# Side-chain choices in an antibody Fv against a bacterial carrier domain-containing protein

The target is a bacterial carrier domain-containing protein: MLEQIIKNYLVNTKGKDPALFEDPTLQVSALGLDSLDMVEMLFEIEDRCGFQLPDPTRYPQMSFRDMLADIEAAIREHNNGELPELSLEENK

The starting Fv, with heavy (HC) and light (LC) chains each numbered sequentially: VH: EVQLVESGGGLIQPGGSLRLSCAASGFTLSDNRMSWVRQAPGKGLEWVSVIIYPSVSLYADSVKGRFTISRDNSKNTLYLQMNSLRAEDTAVYYCARNVLPGHPLVWGQGTTVTVSS VL: DIQLTQSPSFLSASVGDRVTITCRASQGNSKFLAWYQQKPGKAPKLLIYAADNLESGVPSRFSGSGSGTEFTLTISSLQPEDFATYYCLHISYLLTFGLGTKVEIK

Backbone model:
Amino acid sequence: MLEQIIKNYLVNTKGKDPALFEDPTLQVSALGLDSLDMVEMLFEIEDRCGFQLPDPTRYPQMSFRDMLADIEAAIREHNNGELPELSLEENK
Amino acid sequence: EVQLVESGGGLIQPGGSLRLSCAASGFTLSDNRMSWVRQAPGKGLEWVSVIIYPSVSLYADSVKGRFTISRDNSKNTLYLQMNSLRAEDTAVYYCARNVLPGHPLVWGQGTTVTVSS
Amino acid sequence: DIQLTQSPSFLSASVGDRVTITCRASQGNSKFLAWYQQKPGKAPKLLIYAADNLESGVPSRFSGSGSGTEFTLTISSLQPEDFATYYCLHISYLLTFGLGTKVEIK
Repeated sequence: MLEQIIKNYLVNTKGKDPALFEDPTLQVSALGLDSLDMVEMLFEIEDRCGFQLPDPTRYPQMSFRDMLADIEAAIREHNNGELPELSLEENK
Repeated sequence: EVQLVESGGGLIQPGGSLRLSCAASGFTLSDNRMSWVRQAPGKGLEWVSVIIYPSVSLYADSVKGRFTISRDNSKNTLYLQMNSLRAEDTAVYYCARNVLPGHPLVWGQGTTVTVSS
Repeated sequence: DIQLTQSPSFLSASVGDRVTITCRASQGNSKFLAWYQQKPGKAPKLLIYAADNLESGVPSRFSGSGSGTEFTLTISSLQPEDFATYYCLHISYLLTFGLGTKVEIK
């Protein structure tokens, strides 16, 4: 759910090659994202979960998998350990 | 009660500098996305700048390289440093809180900047 | 960057008329769409947030609707105090404003 939202944003909005995500060791730095790209990426999730996520400046030093885990942990902390269902489509 | 109060506006010659302040009360300024918005006389509202994270600030093209948004968390105050001012920067400047998706903005009352020879 | 196209730029109507103002967005999410009223010499006042939620203290003659990329503000029965400029606003990590609609009472 969370992973697909982020992949969809990166592929459809930032034009990243979907094949990048087939590598289980993918590093966030390999995505070629600047600070604004990171803010925009997190905003897609914030739009769905309804609160501001933590500063993403540490994510370029992480794997993509570790970044996803960190974002998931932040969502759970806000929701008392629960991970809410997040819609892939938020057009209203 | 959440409140924003702008100050520091005034009359300045072209090429001059001013620093605007926005004092926040009723919330922690550093937990929020904070913006400056301006309105030239007889014109519409124009976004100027936002500070999102300590290291992430964005600017309208018309002010890039001349204006700097910042904040002092110990004073719960947002700033806009305006350098190389031009006549077209003449406006009422508002600060606004825009941190949460879909939540209403909190606006200040505005402070007037006039850039004139 | 998101763009907002607001229409009409100007309208003139009689007291009691139903008035509709349209805002079209280059990208859609009704959650971020708000309507503000501004009277001369005053700061903007929130009317509607998240496309269709009436702000506390705003008269019930104001309503918002829309989804995707098209949104409307409706004043069901225009009053003399509704003379103002109306703005749509997209509230994300930054702010985008429509150019405004000036409403004059005949």

All structures and outcomes here are computed predictions, not measurements.

## Design 1

Would LC Ile91Arg outcompete the starting design for the target?

Plausibly not; they look evenly matched. Isoleucine has no steady target contact, and arginine only grazes target Phe43, while LC Lys31 loses a hydrogen bond to the backbone of target Asp47. The new charge finds no partner, and the edit is dropped.

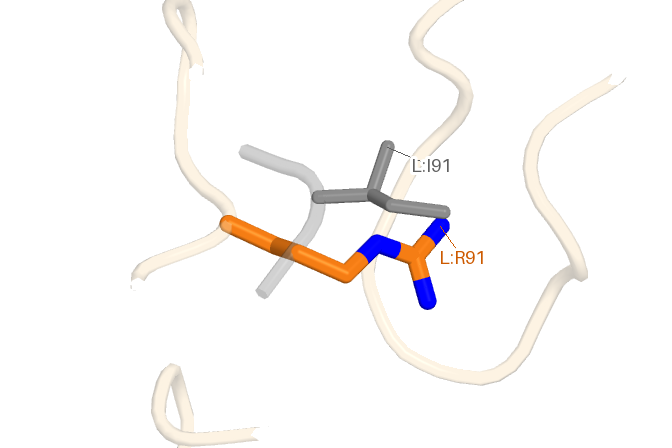
LC Ile91Arg, with the old side chain gray and the new orange; target residues, blue in close-ups, are too distant to appear here. Throughout, dashed lines are the polar contacts of just the one model drawn; some don't hold up in repeat predictions, and the text doesn't count them.

## Design 2

Claim: HC Val56Ile makes a better binder than the starting design. Agree or disagree?

Agree, it is predicted to bind better. Valine touches only target Val39, whereas isoleucine also reaches target Ser35, Pro56 and Thr57. The extra carbon probably fills spare room on this partly hydrophobic surface. The edit is kept.

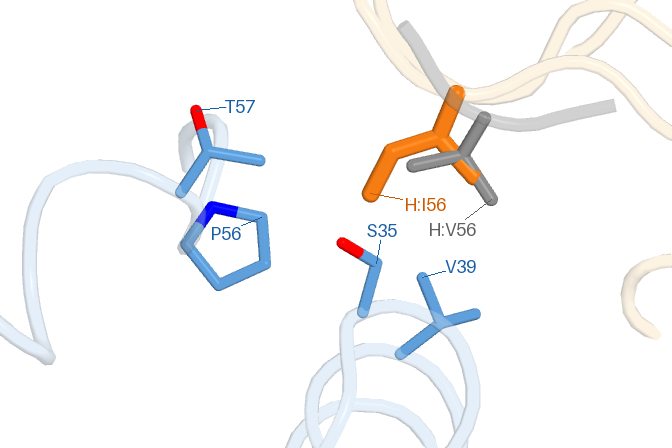
HC Val56Ile with target Ser35, Val39, Pro56 and Thr57.

## Design 3

How do HC Leu58Phe and LC Tyr93Pro together alter the interaction with the target?

The modelled interaction is enhanced. At HC 58, leucine only brushes target Leu36, while phenylalanine rests against both Ser35 and Leu36. At LC 93, proline keeps tyrosine's contacts with target Val39, Glu40 and Phe43 but gives up Leu36 and a hydrogen bond to Glu40. HC Tyr53 also loses a hydrogen bond to target Glu46.

Better packing or a stiffer loop may outweigh these losses, though neither edit can take the credit alone. Both are kept.

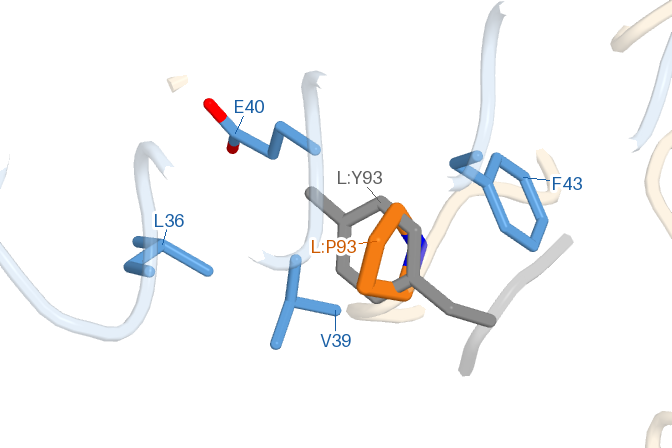
LC Tyr93Pro with target Leu36, Val39, Glu40 and Phe43.

## Design 4

Gain, loss or no change from LC Phe32Tyr?

Essentially no change is predicted against the best design so far. Both rings lie against target Phe43. Tyrosine loses contact with target Asp47, and its hydroxyl gains no hydrogen bond to the target. Phenylalanine stays.

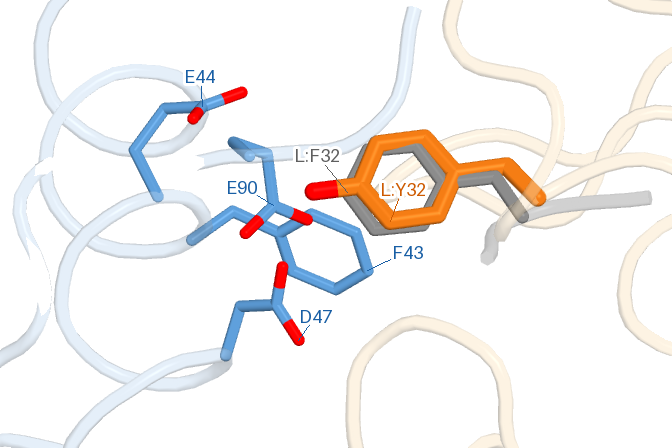
LC Phe32Tyr with target Phe43, Glu44, Asp47 and Glu90.

## Design 5

Is HC Asp31Tyr a gain-of-affinity edit?

No, predicted affinity is about the same. Either side chain merely skims target Gln52, suggesting that this CDR-H1 position is too peripheral to matter much. Aspartate stays.

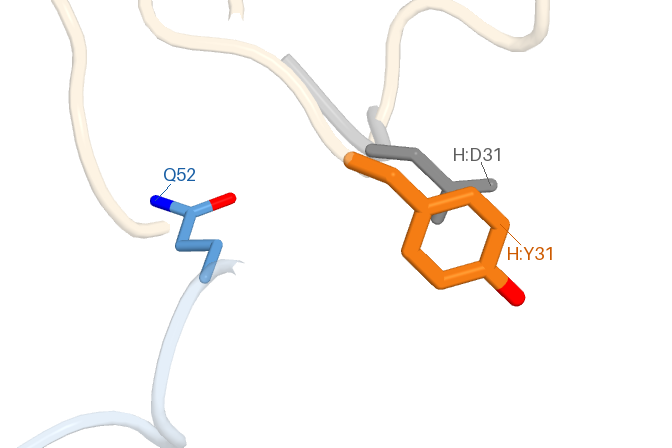
HC Asp31Tyr with target Gln52.

## Design 6

In what direction, if any, would LC Leu94Trp move binding?

Downward, by prediction. Both residues contact target Leu36 from CDR-L3, but with tryptophan present, HC Phe58 loses target Ser35. The bulky indole may disturb the packing of its neighbour. Leucine stays.

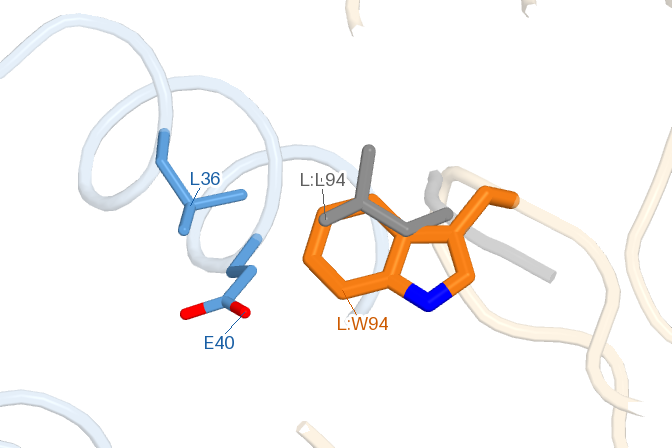
LC Leu94Trp with target Leu36 and Glu40.

## Design 7

Would LC Ser92Pro outcompete the best design so far?

Plausibly not; the predictions are about level. Proline settles against target Phe43, which serine hardly reaches, but LC Phe32 loses that same residue and LC Lys31 loses its packing against target Asp47. The gain and losses appear to cancel, and serine stays.

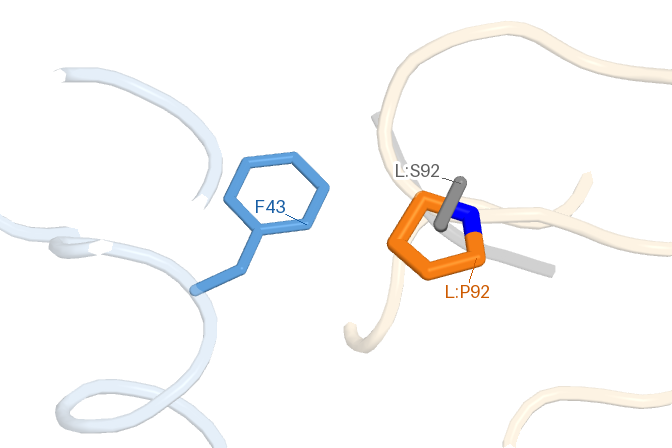
LC Ser92Pro with target Phe43.

## Design 8

Claim: HC Arg33Ile with HC Tyr53Lys improves on the best design so far. Agree or disagree?

Disagree; predicted binding is far worse. Before the edits, HC Arg33 forms a salt bridge with target Glu46 and touches Phe43 and Gln52. HC Tyr53 lies along target Pro54, Asp55 and Pro56 and hydrogen-bonds to the Leu53 backbone.

The variant cannot be placed reliably on the target, so its contacts are unknown. Removing two well-connected side chains is the likely cause, though their shares cannot be separated. Both edits are dropped.

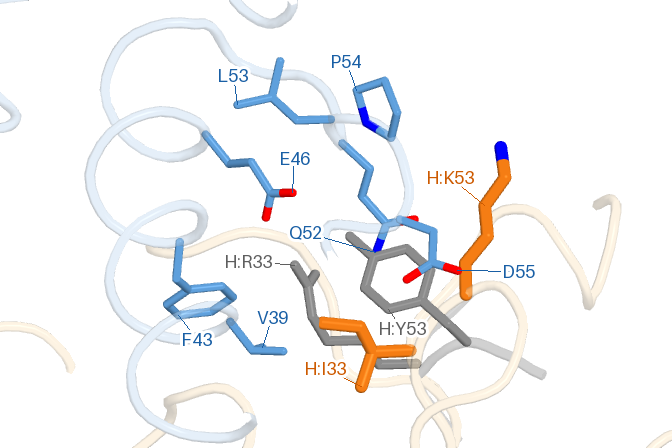
HC Arg33Ile and HC Tyr53Lys with target Val39, Phe43, Glu46 and Gln52 through Asp55.

## Design 9

How do LC Lys31Arg and LC Pro93Tyr together alter the interaction?

The computed interaction is diminished. Arginine keeps the salt bridge to target Asp47 but trades packing against Asp47 and Asn91 for target Lys92. The restored tyrosine regains target Leu36. Elsewhere, HC Tyr53 recovers its hydrogen bond to target Glu46, while HC Arg33 loses target Phe43.

These mixed changes do not reveal which edit is responsible. Neither is kept.

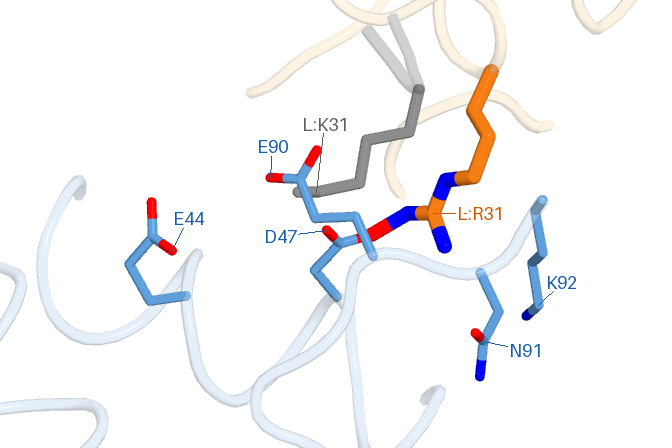
LC Lys31Arg with target Glu44, Asp47, Glu90, Asn91 and Lys92.

## Design 10

Gain, loss or no change from LC Ser92Leu?

No appreciable change is expected. Leucine leans on target Glu40 and Phe43, where serine only grazes Phe43. The contacts do not explain why the added packing brings no benefit. Serine stays.

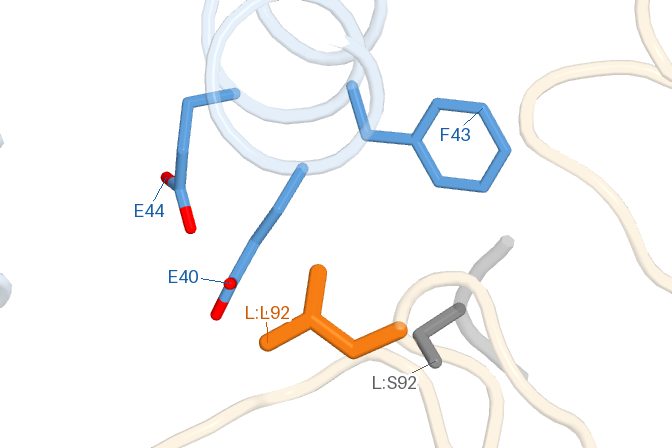
LC Ser92Leu with target Glu40, Phe43 and Glu44.

## Design 11

Do HC Phe58Leu and LC Ser92Arg together raise affinity?

No, predicted affinity falls sharply. Leucine keeps target Leu36 but loses Ser35, and arginine meets target Phe43 more fully than serine, without forming a salt bridge. Packing also disappears between HC Leu100 and target Gly50, HC Pro101 and target Phe43, and LC Lys31 and target Asp47.

Such scattered losses suggest a shifted interface, which either edit could cause. Both are dropped.

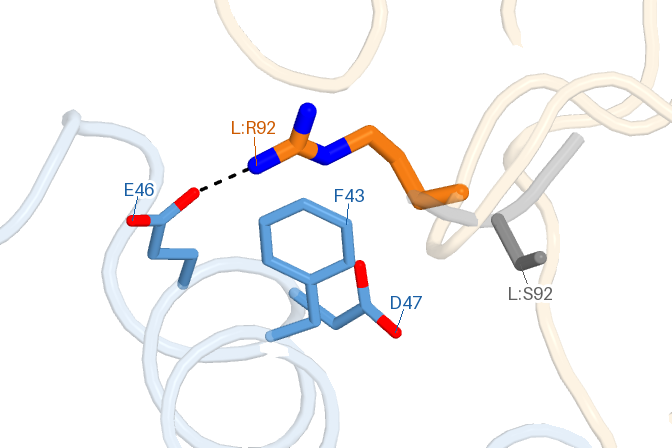
LC Ser92Arg with target Phe43, Glu46 and Asp47.

## Design 12

In what direction, if any, would HC Ile56Arg with LC Ile91Leu move binding?

Steeply downward in the prediction, with no trustworthy bound arrangement. Beforehand, HC Ile56 sits against target Val39 and Pro56, while LC Ile91 scarcely meets target Phe43. A long, charged arginine on that nonpolar patch is the likelier problem, but it is not tested alone. Neither edit is kept.

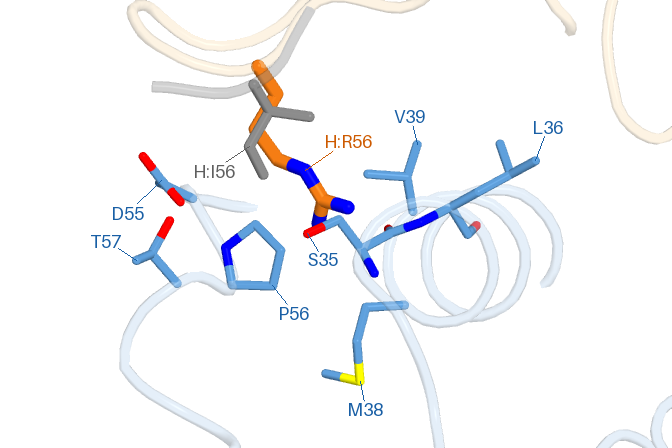
HC Ile56Arg, overlaid on the earlier design's pose, with target Ser35, Leu36, Met38, Val39, Asp55, Pro56 and Thr57.

## Design 13

Would LC Lys31Tyr outcompete the best design so far?

No, it is predicted to lose by a wide margin. Lysine forms a salt bridge with target Asp47 and touches Asn91, despite lying near the like charge of target Arg48. Tyrosine yields no dependable model of the complex, plausibly because a neutral ring cannot replace that ion pair. Lysine stays.

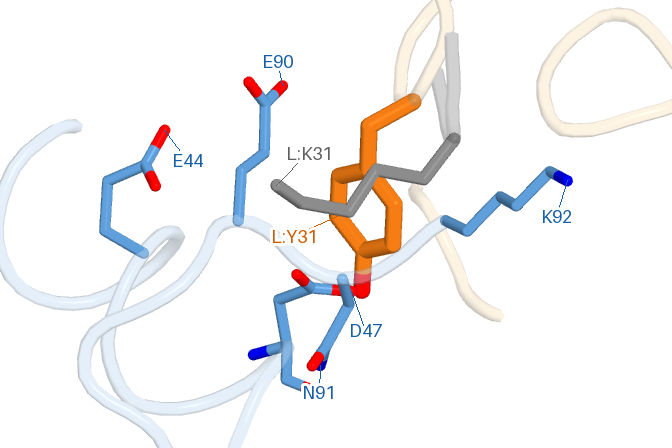
LC Lys31Tyr, overlaid on the earlier design's pose, with target Glu44, Asp47, Glu90, Asn91 and Lys92.

## Design 14

Claim: HC Phe58His binds better than the best design so far. Agree or disagree?

Disagree; modelled binding is much worse. Of phenylalanine's two partners, histidine retains target Leu36 and loses Ser35. The smaller, more polar ring probably covers this end of the target helix poorly. The same contact disappears in Designs 6 and 11, which also fare worse. Phenylalanine stays.

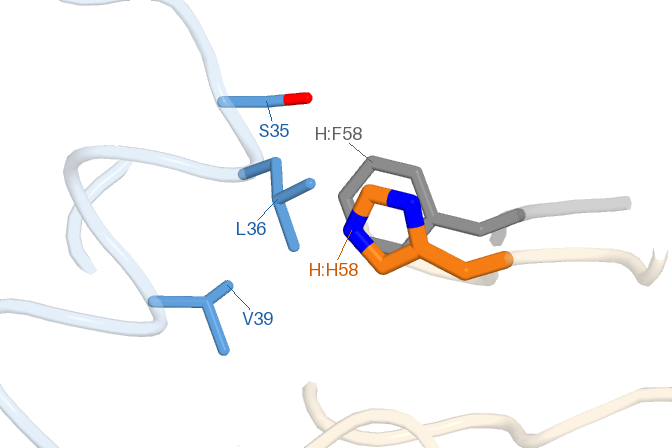
HC Phe58His with target Ser35, Leu36 and Val39.

## Design 15

How does HC Arg33Asn alter the interaction?

The predicted interaction is greatly diminished. Short, neutral asparagine loses the salt bridge to target Glu46 and retains only glancing contact with Phe43 and Gln52. HC Tyr53 also loses its hydrogen bond to the target Leu53 backbone and its packing against target Pro54 and Pro56. A new contact between HC Pro54 and target Asp55 does not compensate.

Arginine seems both to pair charges and to support the neighbouring loop's fit, consistent with Design 8. It stays.

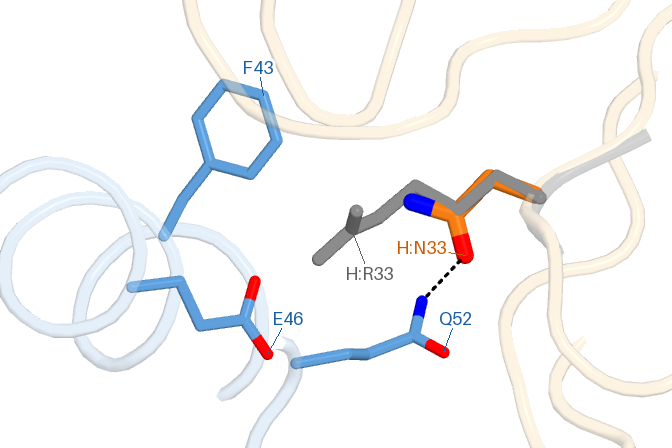
HC Arg33Asn with target Phe43, Glu46 and Gln52.

## Design 16

Gain, loss or no change from LC Phe32Arg?

A predicted gain. Phenylalanine rests against target Phe43 and Asp47, whereas arginine forms salt bridges with target Glu44 and Asp47. These acids lie about one helical turn apart, so a single guanidinium group can reach both. Since tyrosine makes little difference here, positive charge is the likely advantage. The edit is kept.

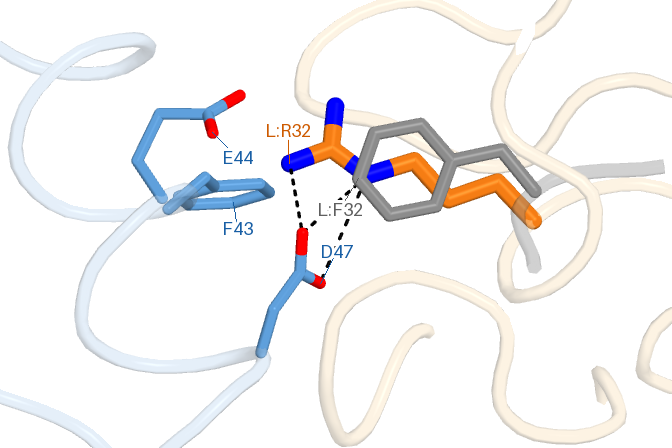
LC Phe32Arg with target Phe43, Glu44 and Asp47.

## What this target wants

The best design overall is Design 16: VH: EVQLVESGGGLIQPGGSLRLSCAASGFTLSDNRMSWVRQAPGKGLEWVSVIIYPSISFYADSVKGRFTISRDNSKNTLYLQMNSLRAEDTAVYYCARNVLPGHPLVWGQGTTVTVSS VL: DIQLTQSPSFLSASVGDRVTITCRASQGNSKRLAWYQQKPGKAPKLLIYAADNLESGVPSRFSGSGSGTEFTLTISSLQPEDFATYYCLHISPLLTFGLGTKVEIK

It carries HC Val56Ile, HC Leu58Phe, LC Phe32Arg and LC Tyr93Pro, and is predicted to bind far better than the starting Fv.

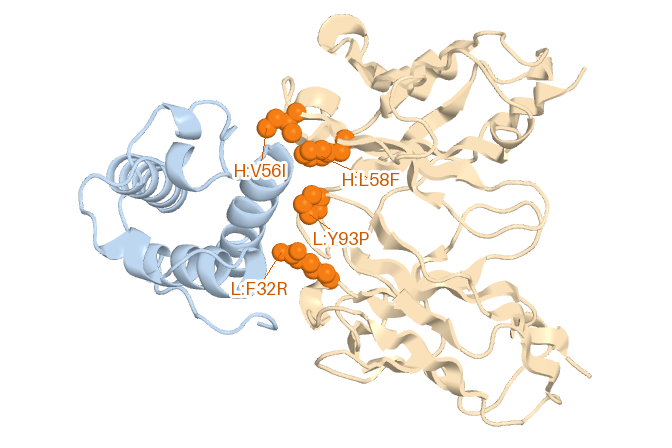
The final complex, with the target pale blue, the binder pale orange and side chains that differ from the start as orange spheres.

The predictions favor positive side chains facing the target's helical acids: HC Arg33 at target Glu46, LC Arg32 at target Glu44 and Asp47, and LC Lys31 beside target Asp47.

They favor well-fitted nonpolar groups over target Leu36, Val39 and Phe43, supplied by HC Ile52, Ile56, Phe58 and Pro101 and by LC Pro93 and Leu94. On the target loop from Gly50 to Thr57, HC Leu100 adds packing, HC Ser55 adds hydrogen bonds, and HC Tyr53 provides both.

They disfavor replacing HC Arg33 or LC Lys31 with the neutral residues tried, a smaller polar ring at HC 58, tryptophan's bulk at LC 94 and, less certainly, charge at HC 56. Single edits at HC 31, LC 91 and LC 92 offer little predicted benefit, even when they add contact.